The target is a DUF4375 domain-containing protein from Bacillales, and the sequence used here may cover just one of its domains.

Target sequence: MKKTKYFISIMLIIFIGYFSYYITQYDIKDKKTDIQSNLMVWINRGSPGIIPEVIDVVQLGDTSSHIVLLQIQNGSFGYAHLIKGWNGKFKIDHSGHGTNIVHYQEIQTNNGMYGVLVGRNPDLKIDHIVADLFYEDFSFISNVNAEEKFVRYKKFSKEVKKTFPAELTYYNNNGTVIEVSDL

Starting design, a 70-residue minibinder: MKLVAHVKADKGYIYVKYELDSAEEWAAANKIITKKYKAQDPNAKIYFWYQYYAPKNGKERFYIQALIYK

This is the structural model for those sequences.
Amino acid sequence: MKKTKYFISIMLIIFIGYFSYYITQYDIKDKKTDIQSNLMVWINRGSPGIIPEVIDVVQLGDTSSHIVLLQIQNGSFGYAHLIKGWNGKFKIDHSGHGTNIVHYQEIQTNNGMYGVLVGRNPDLKIDHIVADLFYEDFSFISNVNAEEKFVRYKKFSKEVKKTFPAELTYYNNNGTVIEVSDL
Amino acid sequence: MKLVAHVKADKGYIYVKYELDSAEEWAAANKIITKKYKAQDPNAKIYFWYQYYAPKNGKERFYIQALIYK
């Protein structure tokens, strides 16, 4: 009786400790303002003076993974990978930003590997993008017609192993390849 | 900085990825990559992408990627 009560009490303390720790990790509310302020702190750890604006938050399929599209002052853009906890709040997994027109990123989720395109469409010149994996005989097409800034994604099947990097080819609405230098 | 990927694409551009020890190295890495590829082709167009990972149970990781076009 007493030993059983001690065991139950120890298990409860461990459970409360785990639950408390989990809540401290997944603490970003599912609101653009909360996401934006947390990403500002995150990004400025290494790059002071960055002021990110959240443009969009896109869930990858039905997974807990979300991609945030960021506008940065200076015309650059960025993204972040957020993971939604069972408490309905996010934690930040990683971020990136730069001068690319379009960035390809592999994202491991709680339900498979995703290839993600984040980017911009200068003067709406791009109709669609073909992403060809370097190390696999696999490609996918993303339509970005009439969108100035976008997030697109593809869930890979289990047979696709090496999902990074990818070569991107840009096409106009006539099916002609657009050179990156013309974008 | 440590080279972790180098690929020459069929379309004639070069992709490189380096791991950095800290965020402070991003500016220096940018200059090193620019100098290297501009020395090979003064008209090269170089696009940079910075990444930052902070896993709870591991070390922070910093990357710089570059796409180099002729």
């Amino acid at each position: 009786m007493k030993k059983t009560k001690y065991f139950i009490s120890i298990m409860l303390i461990i459970f409360i400790g785990y639950f408390s720790y989990y809540i401290t990790q997944y603490d970003i509310k599912d609101k653009k303002t909360d996401i934006q302020s947390n990403l500002m702190v995150w990004i400025n750890r290494g790059s002071p003076g960055i002021i990110p604006e959240v443009i969009d938050v896109v869930q990858l399929g039905d997974t807990s993974s979300h991609i945030v599209l960021l506008q940065i002052q200076n015309g650059s853009f960025g993204y972040a990978h957020l993971i939604k906890g069972w408490n309905g709040k996010f934690k930040i997994d990683h971020s990136g930003h730069g001068t690319n027109i379009v960035h390809y990123q592999e994202i491991q989720t709680n339900n498979g590997m995703y290839g993600v395109l984040v980017g911009r469409n200068p003067d709406l010149k791009i109709d669609h993008i073909v992403a060809d994996l370097f190390y696999e005989d696999f490609s996918f097409i993303s339509n970005v017609n009439a969108e100035e800034k976008f997030v697109r994604y593809k869930k890979f099947s289990k047979e696709v192993k090496k999902t990074f990097p990818a070569e991107l080819t840009y096409y106009n609405n006539n099916g002609t390849v657009i050179e990156v230098s013309d974008l | 900085m440590k080279l972790v990927a180098h690929v020459k694409a069929d379309k004639g551009y070069i992709y490189v990825k380096y791991e950095l020890d800290s965020a402070e190295e991003w500016a220096a890495a940018n200059k090193i990559i620019t100098k290297k590829y501009k020395a090979q082709d003064p008209n090269a167009k170089i696009y940079f992408w910075y990444q930052y990972y902070a896993p709870k149970n591991g070390k922070e990781r910093f990357y710089i990627q570059a796409l180099i076009y002729k």

The site centres on an exposed target strand running through S95 and H97, which pairs with the binder's third strand. Around it lie the target's W42 and R45, an aromatic patch at F134 and F164, the acidic E167 and the hydrophobic V180.

Every structure and binding outcome described here is computed rather than measured. Each candidate is compared with the parent sequence, the best design so far, and only an improvement is carried forward. All edits are to the binder.

## Candidate 1: Y52F

In silico, Y52F should not alter affinity for the target. On the third strand, phenylalanine rests against target W42 and R45 as tyrosine does, and keeps the backbone hydrogen bond with S95. The hydroxyl appears dispensable, and the parent sequence stays.

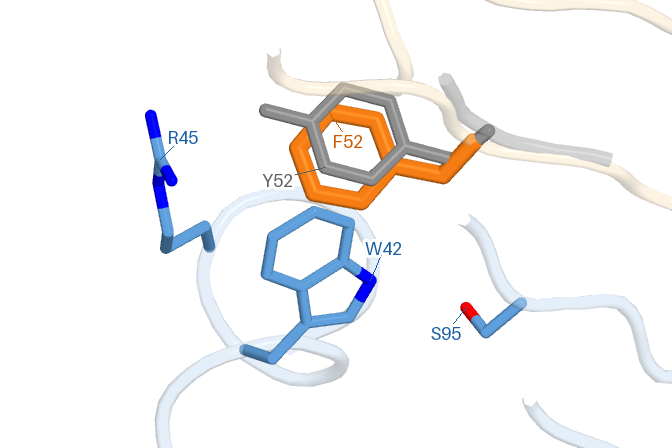
Y52F beside target W42, R45 and S95, with the old side chain gray, the new one orange and target residues blue. These views use one predicted model apiece and draw its polar contacts as dashes; the text counts only contacts that most of the models share.

## Candidate 2: Q51V

Predicted binding by the Q51V variant trails that of the parent sequence. Glutamine reaches from the third strand to form hydrogen bonds with target Y79 and Q105. The short, nonpolar valine only grazes the target strand, and losing those bonds probably explains the decline.

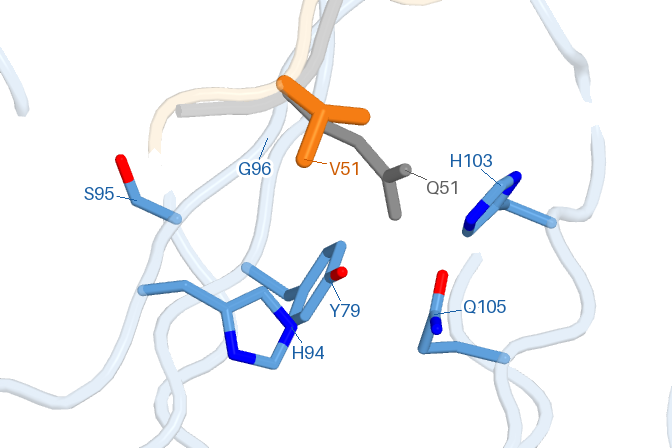
Q51V with target Y79, S95 and Q105.

## Candidate 3: Q51Y

The prediction for Q51Y reads: probably a worse binder. Tyrosine keeps a hydrogen bond to target Q105 but exchanges Y79 for H103. Contacts change elsewhere too, and binder K11 loses its backbone bond to target E167. The bulky ring may fit only at a cost to the wider interface.

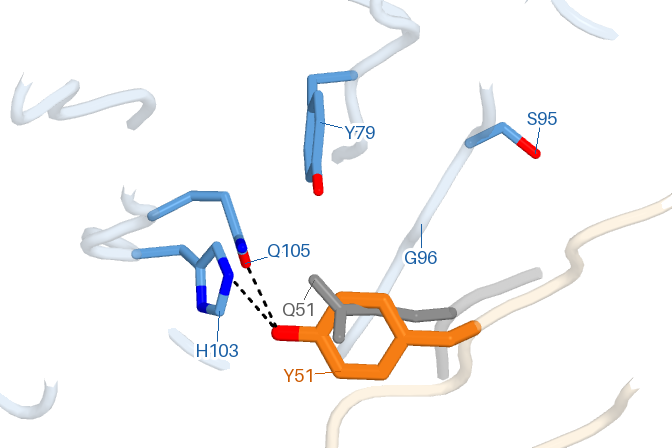
Q51Y with target Y79, H103 and Q105.

## Candidate 4: W49Q

If W49Q goes ahead, the variant is expected to match the parent sequence. This third-strand tryptophan covers a broad target surface that includes F77, Y79 and H103. Glutamine covers less but preserves the hydrogen bond to H103, while binder Y13 gains contact with target F134. These may offset the losses, which include binder Q51's bond to target Y79. With no predicted gain, W49 stays.

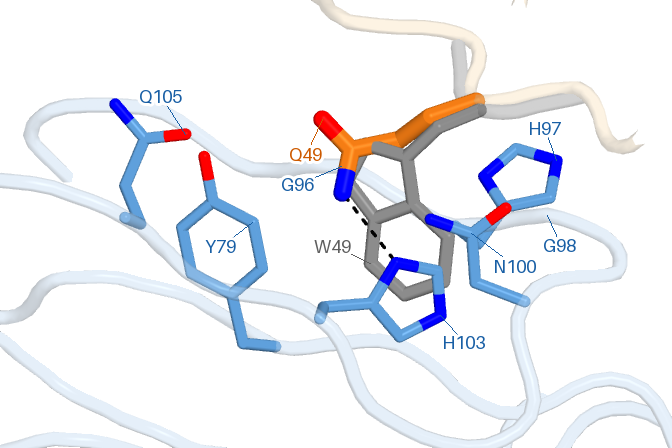
W49Q with target Y79, H97 and H103.

## Candidate 5: Y47L

Applied to the parent sequence, Y47L is predicted to disfavor binding. Tyrosine on the third strand spans target N100 and V180, whereas leucine reaches only N100. Hydrophobic character without the ring's reach seems insufficient.

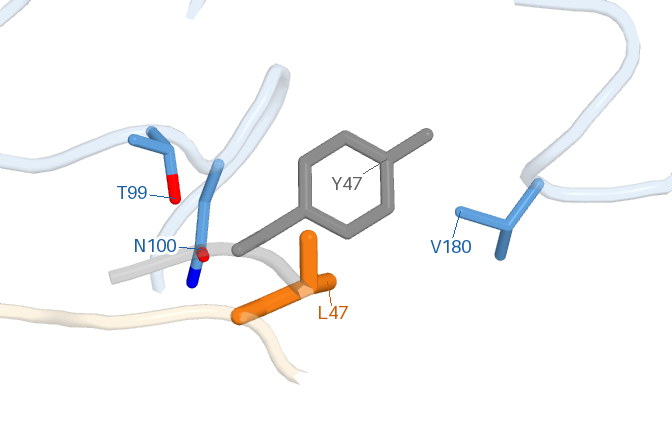
Y47L with target T99, N100 and V180.

## Candidate 6: Q51N

The next edit is Q51N, and the computed outcome is a decline in binding. Asparagine retains the amide but is one carbon shorter, and the hydrogen bonds to target Y79 and Q105 disappear. A new bond from binder Y52 to target R45 does not compensate. Position 51 appears to need glutamine's length as well as its polarity.

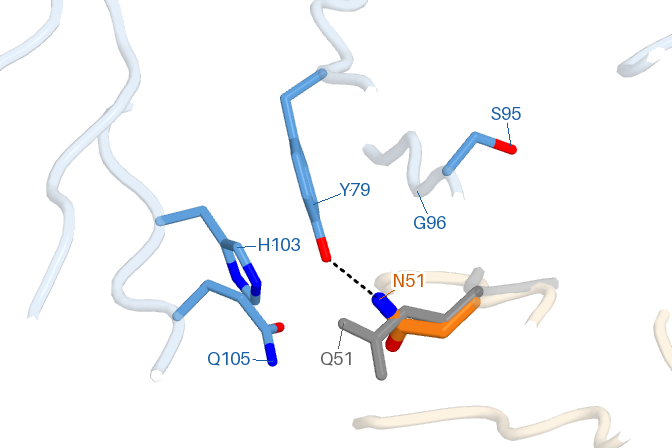
Q51N with target Y79, G96 and Q105.

## Candidate 7: A9R

In silico, A9R should lower affinity for the target. Arginine on the first strand touches target F134, as alanine already does. Binder Y13 also gains contact with F134, but binder K11 loses its backbone bond to target E167, suggesting that the long side chain disturbs the adjoining loop.

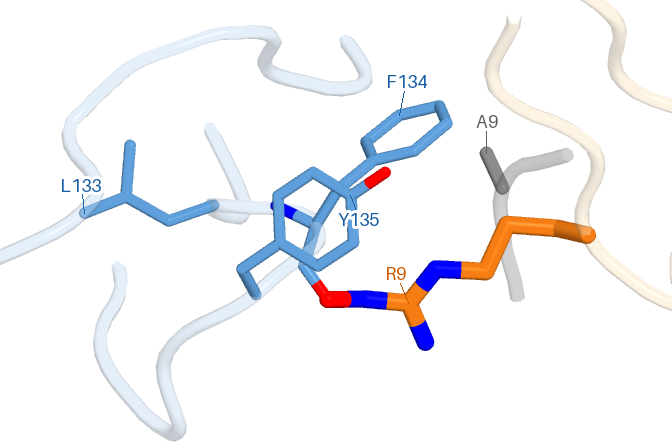
A9R with target L133, F134 and Y135, the old binder overlaid on the new pose.

## Candidate 8: K17L

Modelled binding by the K17L variant resembles that of the parent sequence. The second-strand lysine has no consistent partner, while leucine meets target F164 and P165. The binder also shifts: its H6 engages target F134 and Y135, its V7 and A9 leave F134, and its K11 loses the backbone bond to target E167. Gains and losses seem to cancel, so K17 stays.

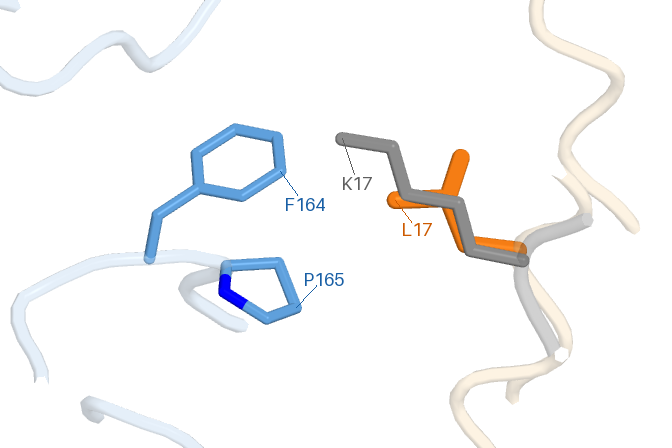
K17L with target F164 and P165, the old binder overlaid on the new pose.

## Candidate 9: Y47Q

Y47Q is assessed computationally as probably a worse binder. Glutamine lies against target T99 and N100 but gives up V180, and binder K45 parts from target S181. As with leucine, losing the ring's contact with V180 is a plausible cause.

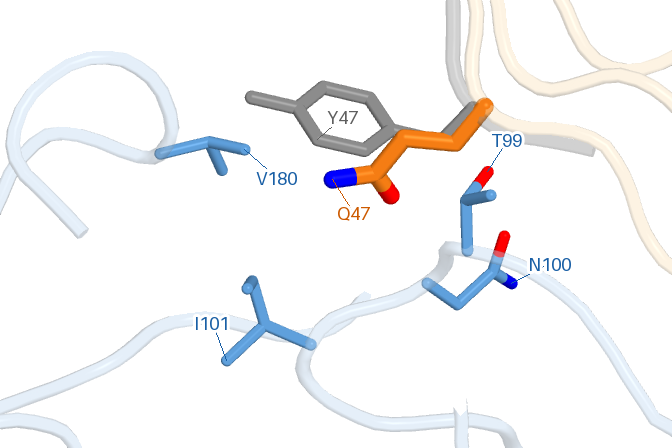
Y47Q with target T99, N100 and V180.

## Candidate 10: W49H/Y69L

If W49H/Y69L goes ahead, the parent sequence is expected to remain the better binder. Histidine forms hydrogen bonds with target H103 and Q105 but leaves F77, G98 and N100. Leucine, on the fourth strand, keeps tyrosine's contact with target V180. Binder K11 also loses its backbone bond to target E167, and binder Y52 its contact with target R45. Neither edit can be blamed alone, especially since position 49 tolerates glutamine.

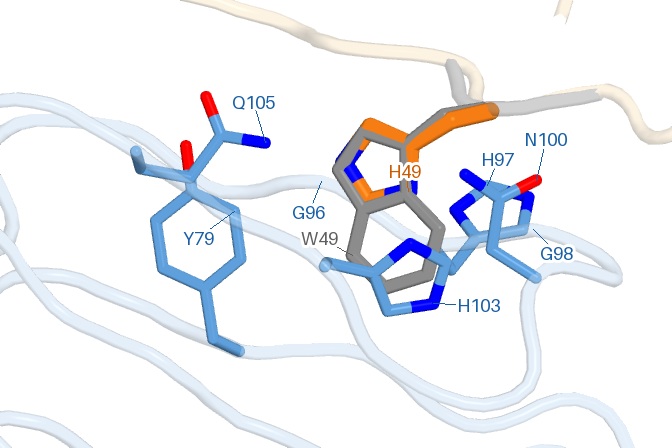
W49H with target Y79, H103 and Q105.

## Candidate 11: Y50S

Applied to the parent sequence, Y50S disfavors binding in the model. Serine preserves the third strand's backbone pairing with target H97 and adds hydrogen bonds to that residue. However, H97 loses its close fit against the binder's Y50 and W26 rings. That aromatic cover seems worth more than the added polar bonds.

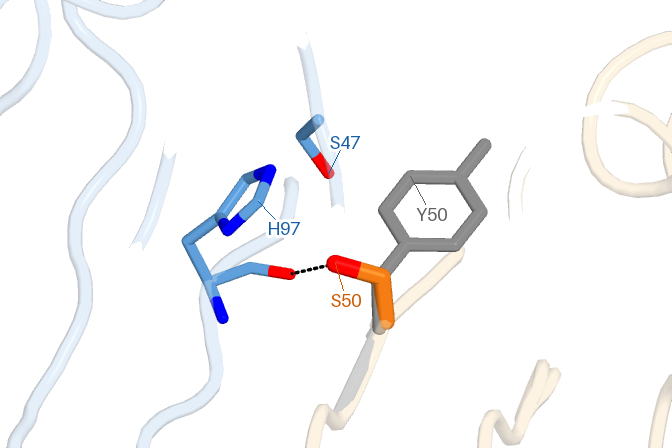
Y50S with target S47 and H97.

## Candidate 12: V7I/Y47Q

The binder receives V7I/Y47Q, and the predicted outcome is weaker binding. On the first strand, isoleucine contacts target Y135 in place of F134. Glutamine again loses target V180. Because Y47Q is unfavorable alone, it may account for the result, leaving the effect of V7I unclear.

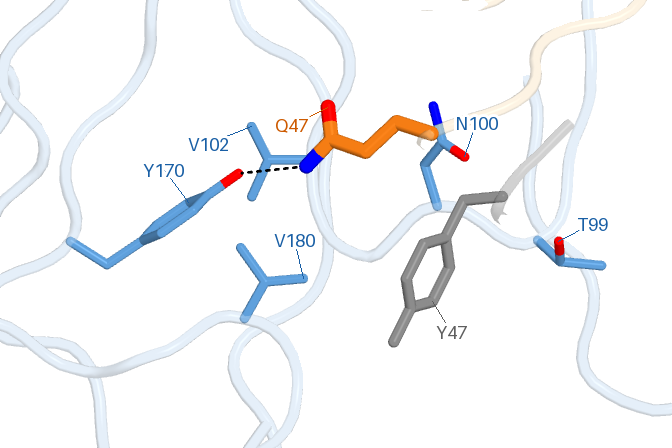
Y47Q with target T99, N100, Y170 and V180.

## Candidate 13: K11Q/F48H

In silico, K11Q/F48H should raise affinity greatly. The loop lysine lies against target E167 and T169, with a backbone bond to E167. Glutamine keeps that bond and adds side-chain hydrogen bonds to E167 and the backbone of target L168. On the third strand, histidine retains phenylalanine's backbone bonds with target T99.

Elsewhere, binder D10 gains a backbone bond to target E167, binder Y47 reaches target I101, and binder Y52 bonds to target R45. The richer network around E167 is a plausible explanation, but neither edit is tested alone. Both enter the parent sequence.

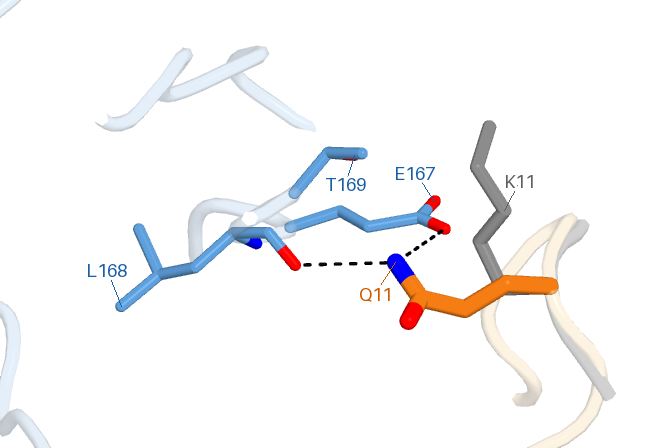
K11Q with target E167, L168 and T169.

## Candidate 14: Y53K/Y69K

Predicted binding by the Y53K/Y69K variant falls far behind that of the new parent sequence. On the third strand, K53 still touches target H94 and adds a backbone bond to R45. K69, unlike tyrosine, scarcely reaches target V180, and binder D10 loses its backbone bond to target E167. Replacing aromatic surfaces with flexible, charged chains may loosen the fit, though each edit's share is unknown.

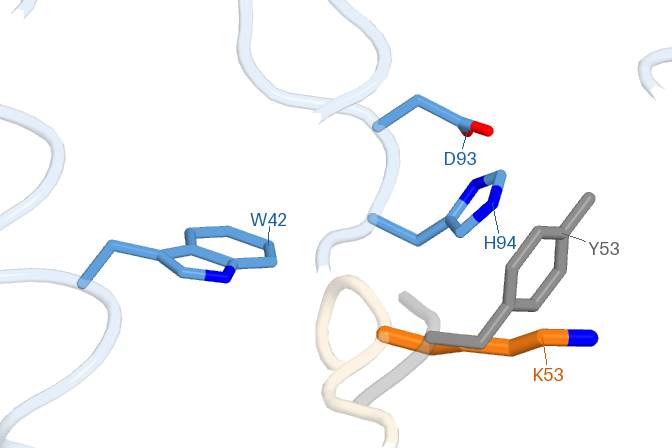
Y53K with target W42, D93 and H94.

## Candidate 15: A9R

On the current parent sequence, the prediction for A9R is probably weaker binding. Alanine now sits against target E167. Arginine forms a salt bridge with that residue and reaches F134, but binder D10 and Q11 both lose their backbone bonds to E167. As before, arginine seems to unsettle the loop, and the charge pair does not repay that cost.

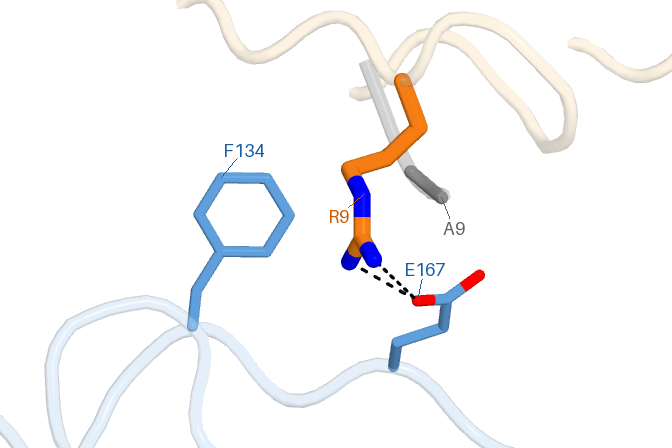
A9R with target F134 and E167.

## Candidate 16: Y52R

If Y52R goes ahead, the variant is expected to outperform the parent sequence. Arginine keeps tyrosine's contacts with target W42 and R45 and the backbone pairing with S95. Where tyrosine bonds to R45, arginine bonds to the backbone of target W42, I43 and R45. Its positive, hydrogen-donating tip probably suits the carbonyls exposed at this helix end. The edit is carried forward.

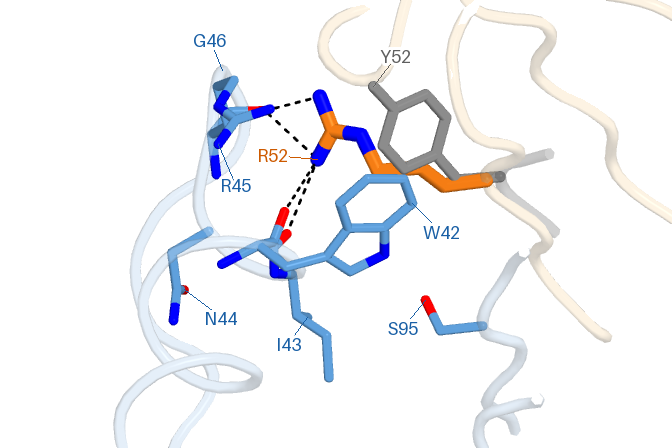
Y52R with target W42, I43, R45 and S95.

## What the target wants

The best design carries K11Q/F48H/Y52R. It is predicted to bind far better than the starting design, and its interface is modelled with confidence.

Final sequence: MKLVAHVKADQGYIYVKYELDSAEEWAAANKIITKKYKAQDPNAKIYHWYQRYAPKNGKERFYIQALIYK

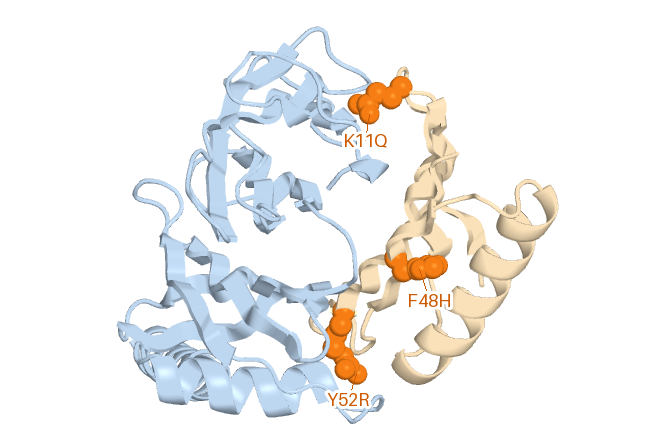
The final complex, with the target pale blue, the binder pale orange and side chains that differ from the start as orange spheres.

The predictions favor a binder whose third strand pairs with target T99, H97 and S95 through the backbone at positions 48, 50 and 52. Along that strand, they prefer tyrosine at 47 to reach target V180, a ring at 50 to cover target H97, glutamine at 51 to bond with target Y79 and Q105, and arginine at 52 for the target's helix end. They also favor glutamine at 11, beside target E167, together with histidine at 48. Glutamine at 49 and leucine at 17 are each tolerated in the starting design, without benefit.

The predictions argue against smaller side chains at 47, 50 and 51, a bulky ring at 51, arginine at 9, and the combinations W49H/Y69L and Y53K/Y69K. They tend to reward new polar bonds when the existing aromatic contacts and backbone bonds survive.